# Mutating a minibinder against ADP-ribose pyrophosphatase YjhB

The target was ADP-ribose pyrophosphatase YjhB (NUDIX family) from Intrasporangiaceae.

Target sequence: MPTPADDADTADTDVGVEVVHRRAVRVVLLDERDHVLMIHGCDPRNPERTYWYSLGGGVEEGEDTREAAVREVWEETGLRLAPEELVGPLREDVVVFPFDGRQIHQEQVFFGARTTRFEAAPAAFEELEELSTITIDWLPGRALGQVAETVFPEFLAELVEDLVAREAATSAPTSQNWL

Starting 68-residue minibinder: LSGEFLDQLTPEQRELFEREFELKPIEEFFPPGVKSIEEMTPEQRDEFYRDFALVYLRPRLPGVDFRR

Co-folded model of the target and the binder:
């Protein structure tokens, strides 16, 4: 039985729950100021609950994770990356959450990429994405832990630090002078 | 304090912004190589105020446009 403190409004507490396995990719995209491009969205069924989350989405059948990451960045922002521009995997994670009467077990792979700042414009949103997206905008990477709204993943600041550290370990004044 | 971002704010929202601006750390929003607000161009300062508000205050600033 759900308790009054539970936020979930599942109809299934005493029935077997179907488990669905899903693969997803996430992209930590940084501009030249180490701002990270994020999606500001809501649950369409509870639009008062807003949050920020990383670019990305599901891996399609026959698609590898780098192909999926490039595709999702283009769909959500209009930016075209080559798979070689992705750094990573930075992190692999499993999240478990309820959805549509099912329990979703989602394996996620995080990549990073660097770009020059631009104004993101979705190239290919479906209706649900349009209903659930408030904006797509740049959050200062150094202030992620101070954002008043919820930011997913909770370890995003660590990923930004990892990306920056990797660049410092391999870069010279130009990208062609590796140490 | 002035600029295009701040001009959107109602008097009530402006008072909130100014109060929080005195209380919260601001240095994390400085552009690279900039050490003070006085060194910023008008465009840099406008984005600096917007970034500060986006991080600390967005839920308390209904109707404000943060897009850049």
């Amino acid at each position: 039985m759900p308790t009054p403190a539970d936020d979930a409004d599942t109809a299934d507490t005493d029935v077997g729950v179907e488990v669905v396995h899903r693969r997803a990719v996430r992209v930590v995209l940084l501009d030249e100021r180490d701002h990270v491009l994020m999606i500001h969205g809501c649950d369409p069924r509870n639009p008062e609950r807003t949050y920020w989350y990383s670019l990305g989405g599901g891996v399609e059948e026959g698609e590898d994770t780098r192909e999926a990451a490039v595709r999702e960045v283009w769909e959500e922002t209009g930016l075209r990356l080559a798979p070689e521009e992705l750094v990573g995997p930075l992190r692999e994670d499993v999240v478990v959450f309820p959805f549509d009467g099912r329990q979703i077990h989602q394996e996620q792979v995080f990549f990073g990429a660097r770009t020059t700042r631009f104004e993101a414009a979705p190239a290919a949103f479906e209706e649900l994405e349009e209903l659930s997206t408030i904006t797509i905008d740049w959050l200062p990477g150094r202030a992620l832990g101070q954002v008043a709204e919820t930011v997913f993943p909770e370890f995003l600041a660590e990923l930004v630090e990892d990306l920056v550290a990797r660049e410092a370990a391999t870069s010279a004044p130009t990208s062609q002078n590796w140490l | 304090l002035s600029g295009e971002f701040l001009d959107q704010l109602t008097p009530e929202q402006r008072e909130l912004f100014e109060r929080e601006f005195e209380l919260k750390p601001i240095e994390e929003f400085f552009p690279p190589g900039v050490k003070s607000i006085e060194e910023m161009t008008p465009e840099q300062r406008d984005e600096f105020y917007r970034d500060f508000a986006l991080v600390y205050l967005r839920p308390r600033l209904p109707g404000v446009d943060f897009r850049r």

All structures and binding effects described here were computed, and none was measured.

## Variant 1: L54F and R67S

In the starting design, the first reference, binder Leu54 in helix 3 rested against target Trp52 and Leu139, while loop residue Arg67 formed a salt bridge with target Glu119. The main finding on L54F with R67S was that it greatly weakened the predicted interaction. The binder could no longer be placed reliably. A rigid ring may have fitted poorly at position 54, but its effect could not be separated from the loss of arginine.

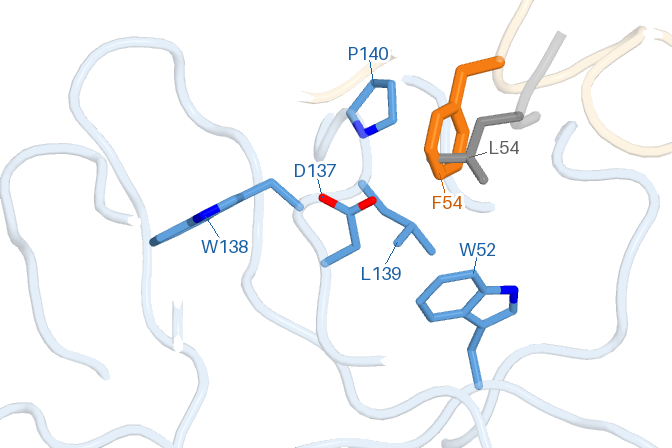
L54F near target Trp52, Asp137 and Leu139, with the old side chain gray, the new one orange and target residues blue. Dashes in these pictures mark polar contacts in a single prediction; a bond that most other predictions lack is treated as absent in the text.

## Variant 2: F30L

Binder Phe30, in a loop, had no consistent contact with the target. When F30L was introduced, the modelled complex was tighter, and this variant became the reference. Leu30 only grazed target Arg142, while binder Glu28 gained contact with target Ala143 and binder Arg68 approached the like-charged target Arg117. Any benefit was probably indirect, through the way the loop settled.

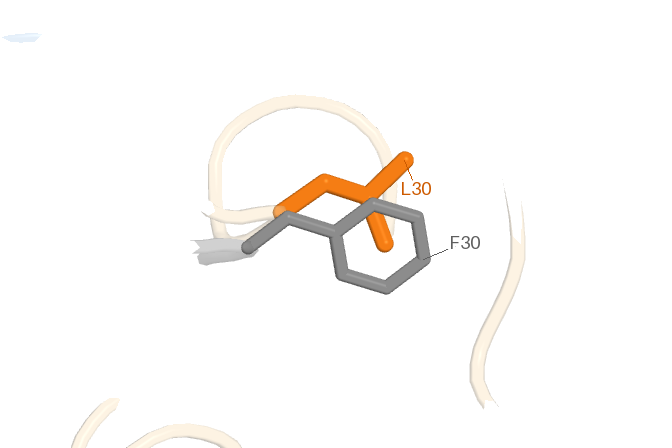
F30L, with no target residue near enough to draw.

## Variant 3: F66Y and R68Q

In the binder's tail, Phe66 brushed target Asp137, and Arg68 formed a salt bridge with it while lying against target Arg117. I judged F66Y with R68Q neutral for predicted binding, and the reference stayed. Tyr66 kept the light contact, Gln68 had no lasting partner, and binder Glu28 left target Ala143. Losing an attraction and a repulsion together may have balanced out.

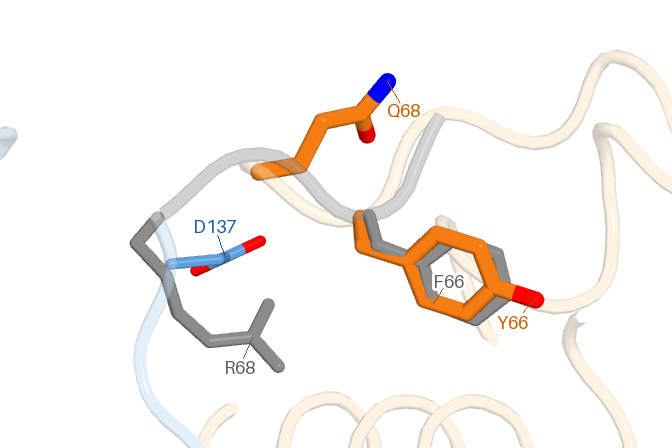
F66Y and R68Q near target Asp137, with the old binder overlaid on the new pose.

## Variant 4: L23K, E28P and R58Y

Binder Leu23 in helix 2 had no regular partner. Binder Glu28 touched target Arg142 and Ala143, holding the arginine by a salt bridge and a backbone hydrogen bond. Binder Arg58 in helix 3 hydrogen-bonded to target His40 and paired with target Glu149.

Grafting L23K, E28P and R58Y onto the reference loosened its predicted grip, so the set was dropped. Lys23 stayed free, Pro28 met only Ala143, and Tyr58 only leaned on His40. Binder Tyr56 also lost its hydrogen bond to target Gln146. The missing polar interactions plausibly explained the decline.

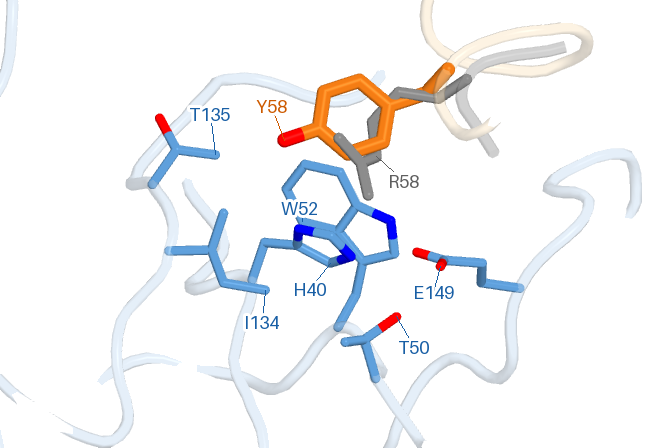
R58Y among target His40, Trp52 and Glu149.

## Variant 5: E28P and L54K

Binder Glu28 engaged target Arg142 and Ala143, and binder Leu54 lay against target Trp52 and Leu139. The point to note about E28P with L54K was that it strengthened the computed interaction, making this the new reference.

Pro28 touched both Arg142 and Ala143. Lys54 retained Leu139, formed a salt bridge with target Asp137 and hydrogen-bonded to the backbone of target Trp138, despite the positive target Arg117 nearby. Binder Arg58 also reached Trp52, and binder Arg67 bonded to the backbone of target Ala120. Lysine probably suited this mixed surface because its carbon chain can pack while its amine reaches polar partners, though it was never tested alone.

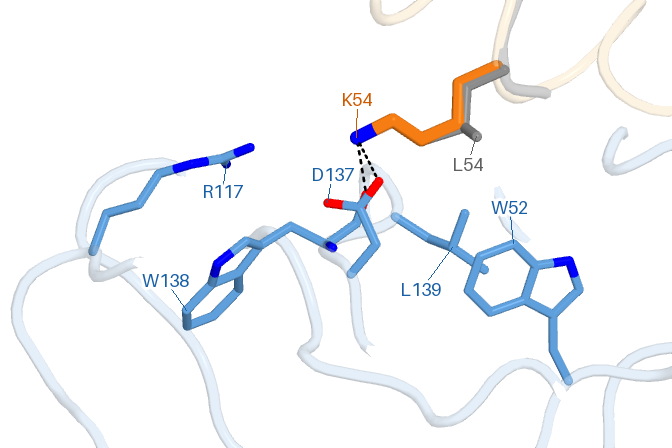
L54K beside target Arg117, Asp137, Trp138 and Leu139.

## Variant 6: L30F

Binder Leu30 now made a backbone hydrogen bond to target Arg142. When the reversion L30F was introduced, the predicted complex was about as tight as before, and Leu30 was retained. Phe30 skimmed target Arg33 and Arg142, binder Pro28 left target Ala143, and binder Tyr56 lost its bond to target Gln146. Leucine's earlier advantage apparently depended on the surrounding sequence.

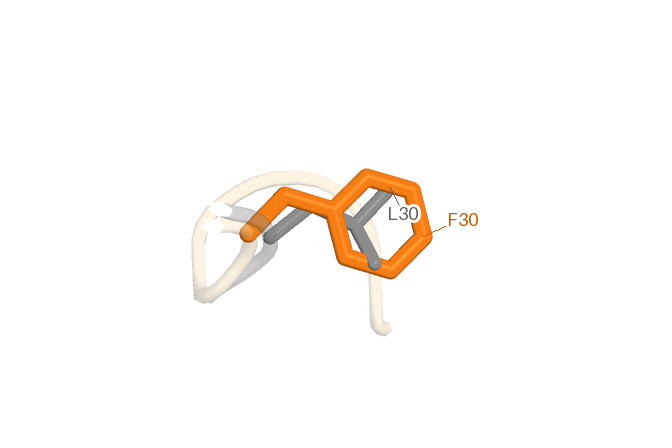
L30F, with no target residue within drawing range.

## Variant 7: P32E

Binder loop residue Pro32 had no persistent target contact. I rated P32E neutral for modelled binding, and it was not carried forward. Glu32 found no partner either, which probably explained the tolerance. Binder Arg68 gained a backbone hydrogen bond to target Arg117, while the bond from binder Tyr56 to target Gln146 again disappeared without evident cost.

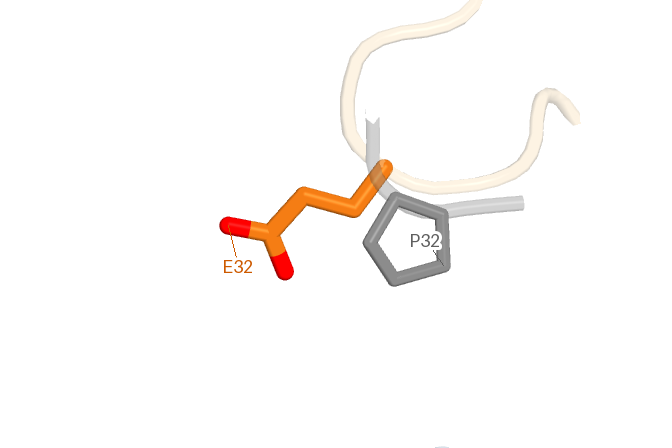
P32E, with no target residue close enough to appear.

## Variant 8: E27M, P28N and K54A

In the binder, Glu27 made a backbone hydrogen bond to target Arg142, Pro28 sat against target Arg142 and Ala143, and Lys54 engaged target Asp137, Trp138 and Leu139. Adding E27M, P28N and K54A weakened the reference's predicted hold, and none was kept. Met27 only brushed Arg142, and Ala54 lost its partners. Asn28 added hydrogen bonds to the Arg142 backbone and target Gln146, but these seemingly could not offset the losses, particularly at position 54.

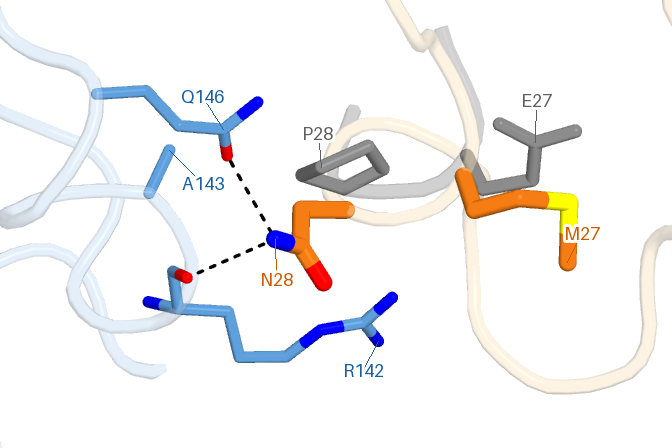
P28N and E27M near target Arg142, Ala143 and Gln146.

## Variant 9: V55Y and R58G

Binder Val55 in helix 3 nestled among target Pro140, Ala143, Gln146 and Val147, with a hydrogen bond between its backbone and that of target Ala148. Binder Arg58 lay against target His40 and Trp52. What mattered about V55Y with R58G was that it severely weakened the predicted interaction, so the reference stood. No dependable arrangement emerged. Tyrosine may have overfilled the valine's site, while glycine removed a side chain and could have destabilized the helix.

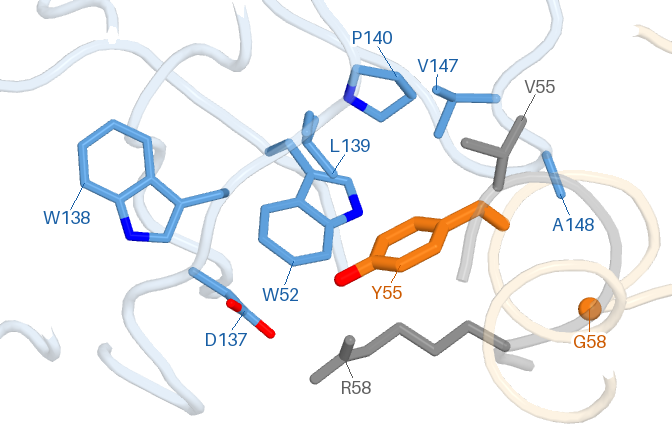
V55Y and R58G with target Trp52, Pro140, Val147 and Ala148.

## Variant 10: P28L, F29M and R68N

Binder Pro28 contacted target Arg142 and Ala143, its loop neighbour Phe29 contacted target Pro140 and Ala143, and binder Arg68 had no stable partner. When P28L, F29M and R68N were introduced, the computed complex was tighter, and all three entered the reference.

Leu28 kept proline's partners, Met29 kept Pro140, and Asn68 lightly touched target Arg33 and Arg117. Some packing by binder Lys54, Pro59 and Arg67 was lost. The contacts did not explain the gain, and no single mutation could be credited.

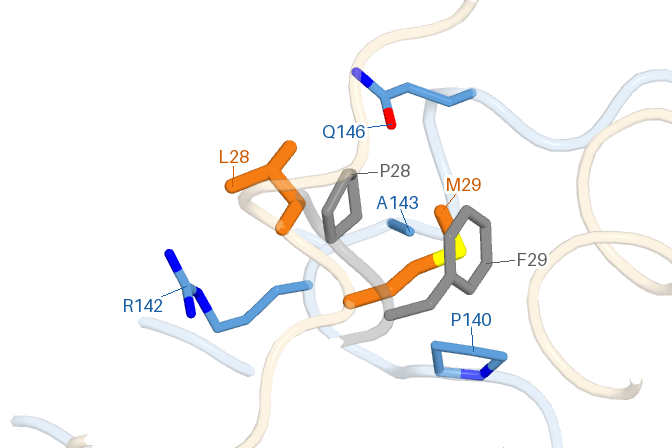
P28L and F29M against target Pro140, Arg142, Ala143 and Gln146.

## Variant 11: L28I, P32A and R58K

Binder Leu28 rested on target Arg142 and Ala143, binder Pro32 grazed target Asp34, and binder Arg58 now touched target Trp52 and formed a salt bridge with target Glu149. I counted L28I, P32A and R58K together as a loss for predicted binding, and the reference was unchanged.

Ile28 touched Ala143 and target Gln146, with a backbone hydrogen bond to Arg142, and Ala32 was free. Lys58 met target His40 and Trp52 but missed Glu149, and binder Met29 left target Pro140. Positive charge alone may have been insufficient at position 58, though the altered loop could also have been responsible.

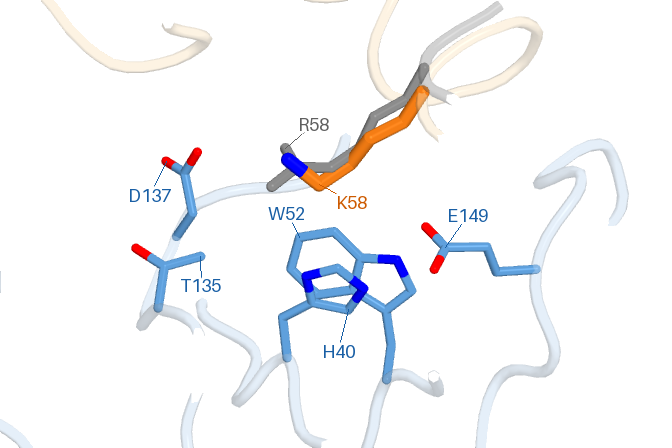
R58K near target His40, Trp52 and Glu149.

## Variant 12: V55F

Binder Val55 was still enclosed by target Pro140, Ala143, Gln146 and Val147. The key result for V55F was that it sharply weakened the modelled interaction, and valine stayed. The variant had no trustworthy placement on the target. This isolated change suggested that the site lacked room for an aromatic ring, consistent with the earlier tyrosine variant.

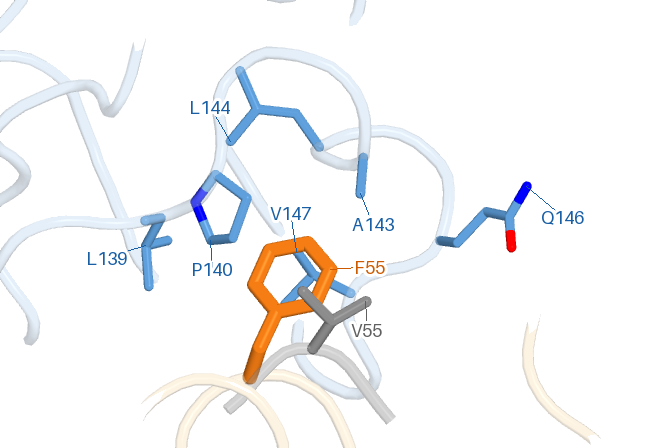
V55F amid target Pro140, Ala143, Gln146 and Val147.

## Variant 13: E47K

Binder Glu47 in helix 3 formed a salt bridge with target Arg33. When E47K was introduced, the predicted complex was far weaker, and the mutation was discarded. Lys47 found no steady partner and the binder shifted. Its Met29 and Asp51 left target Pro140, while its Leu28 and Leu30 made backbone hydrogen bonds to target His35 and Arg33, respectively. Reversing the charge probably removed an attraction that had oriented the helix.

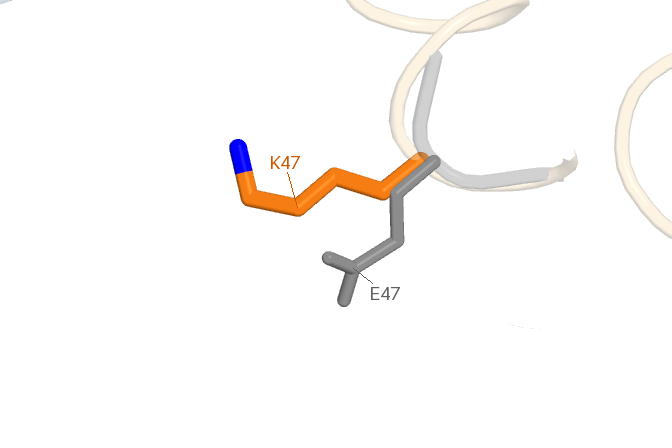
E47K, with the old binder overlaid on the new pose and no target residue near enough to draw.

## Variant 14: L28W and R58V

Binder Leu28 touched target Arg142 and Ala143, and binder Arg58 engaged target Trp52 and Glu149. I marked L28W with R58V as a setback for computed binding, and neither was kept. Trp28 added contact with target Gln146, but binder Tyr56 lost its bond to that residue and binder Met29 left target Pro140. Val58 touched Glu149 without a charge to pair with it. Extra bulk in the loop apparently did not make up for these losses.

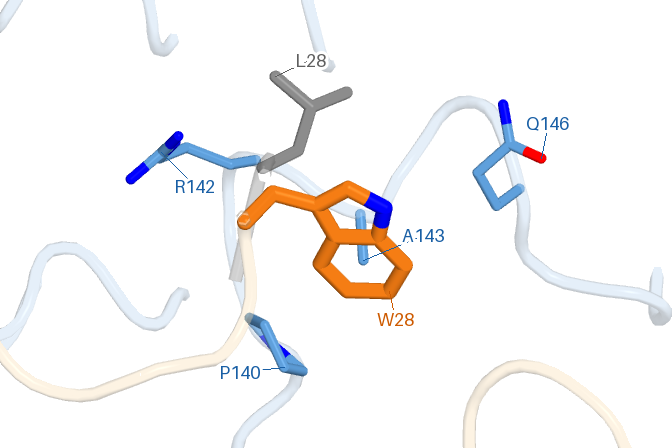
L28W beside target Pro140, Arg142, Ala143 and Gln146.

## Variant 15: D51S, K54E and V55R

Along binder helix 3, Asp51 touched target Pro140, Lys54 paired with target Asp137, and Val55 filled the site between target Pro140 and Val147. Grafting D51S, K54E and V55R onto the reference drastically loosened its predicted grip, and the set was dropped. No credible bound structure resulted. Glutamate likely repelled Asp137, and arginine probably brought too much bulk and charge to the valine's site, but their shares were unresolved.

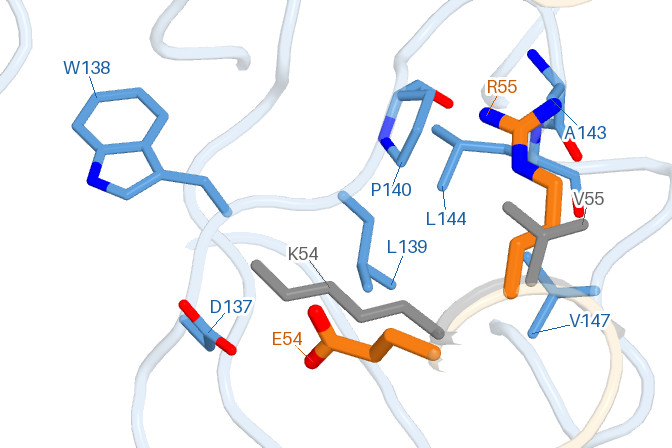
V55R and K54E near target Asp137, Pro140, Ala143 and Val147, with the variant overlaid on the earlier design's pose.

## Variant 16: E27D, L28A and V55I

Binder Glu27 skimmed target Arg142, binder Leu28 lay on target Arg142 and Ala143, and binder Val55 occupied its site beside target Val147. The thing to note about E27D, L28A and V55I was that together they weakened the predicted interaction, leaving the reference in place. All three new residues kept their predecessors' partners, although binder Arg58 lost its salt bridge to target Glu149. The larger isoleucine may have nudged the helix, or alanine may have covered less surface.

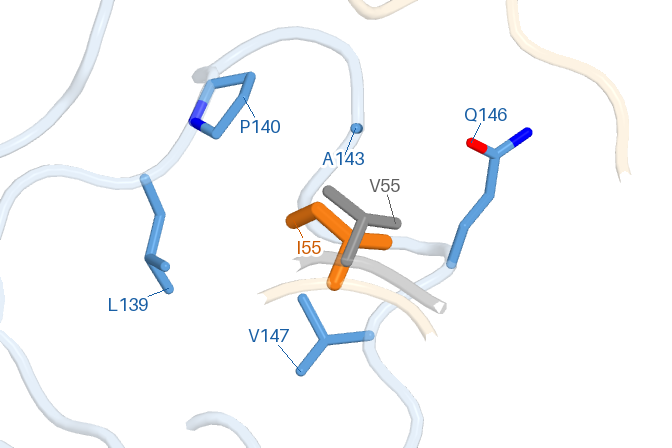
V55I among target Pro140, Ala143, Gln146 and Val147.

## Variant 17: E27Y, L28K and R67Q

Binder Glu27 and Arg67 lightly touched target Arg142 and Asp137, respectively, and binder Leu28 covered target Arg142 and Ala143. When E27Y, L28K and R67Q were introduced, the modelled complex was weaker, and none was retained. Tyr27 had no lasting contact, Lys28 moved to target Gln146, and binder Met29 left target Pro140. Gln67 hydrogen-bonded to target Thr135 and the backbone of target Ile136. Repulsion between Lys28 and Arg142 may have displaced the loop and outweighed those bonds.

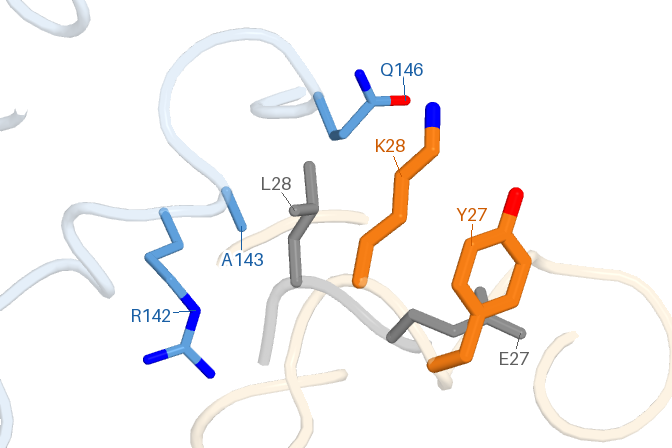
L28K and E27Y near target Arg142, Ala143 and Gln146.

## Variant 18: E27V

Binder Glu27 made only glancing contact with target Arg142. I judged E27V a heavy loss for predicted binding, and glutamate stayed. The variant could not be positioned with any certainty. So faint a contact did not explain so large an effect, although glutamate may have supported the loop's shape or offered longer-range attraction.

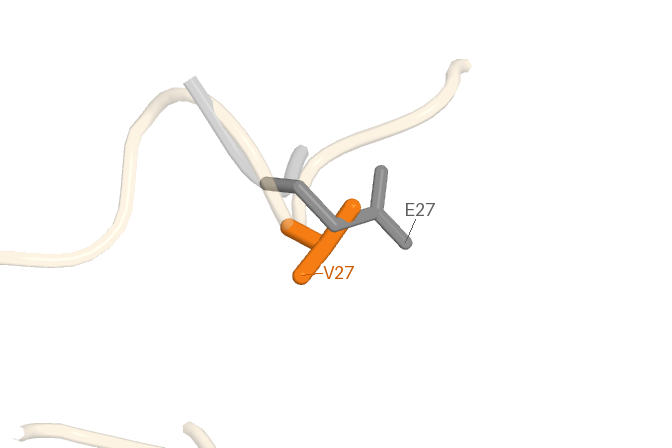
E27V, with the variant overlaid on the earlier design's pose and no target residue within drawing range.

## The best design

Variant 10 was the best overall, carrying E28L, F29M, F30L, L54K and R68N relative to the start. Its predicted binding was far better than the starting design's, and its interface was modelled with confidence.

Final sequence: LSGEFLDQLTPEQRELFEREFELKPIELMLPPGVKSIEEMTPEQRDEFYRDFAKVYLRPRLPGVDFRN

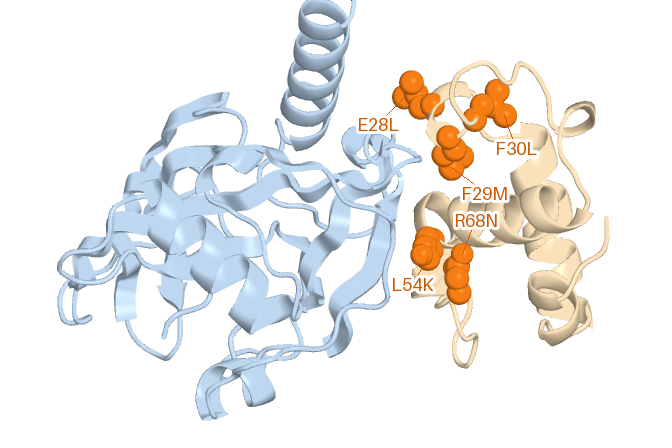
The whole final complex, with the target pale blue, the binder pale orange and side chains that differ from the start as orange spheres.

## What this target wants from a binder

The predictions favored an interface carried by binder helix 3. At its centre, position 55 preferred a compact, nonpolar valine against target Pro140, Ala143, Gln146 and Val147. Complementary charges surrounded it: binder Glu47 for target Arg33, binder Lys54 for target Asp137, and binder Arg58 for target Glu149. The evidence for positions 54 and 58 came only from combined mutations. Binder Asp51, Tyr56 and Pro59 added contacts with target Pro140, Gln146 and Glu149, respectively.

In the preceding binder loop, the predictions favored glutamate at 27 and the nonpolar pair Leu28 and Met29 against target Arg142, Ala143 and Pro140. Leucine at binder position 30 helped in one background only, and positions 32, 66 and 68 tolerated some change.

The clearest things to avoid in the binder were an aromatic ring at 55, a positive charge at 47 and valine at 27. Combinations that replaced Arg58, or put phenylalanine, alanine or glutamate at 54, were also consistently predicted to bind less well.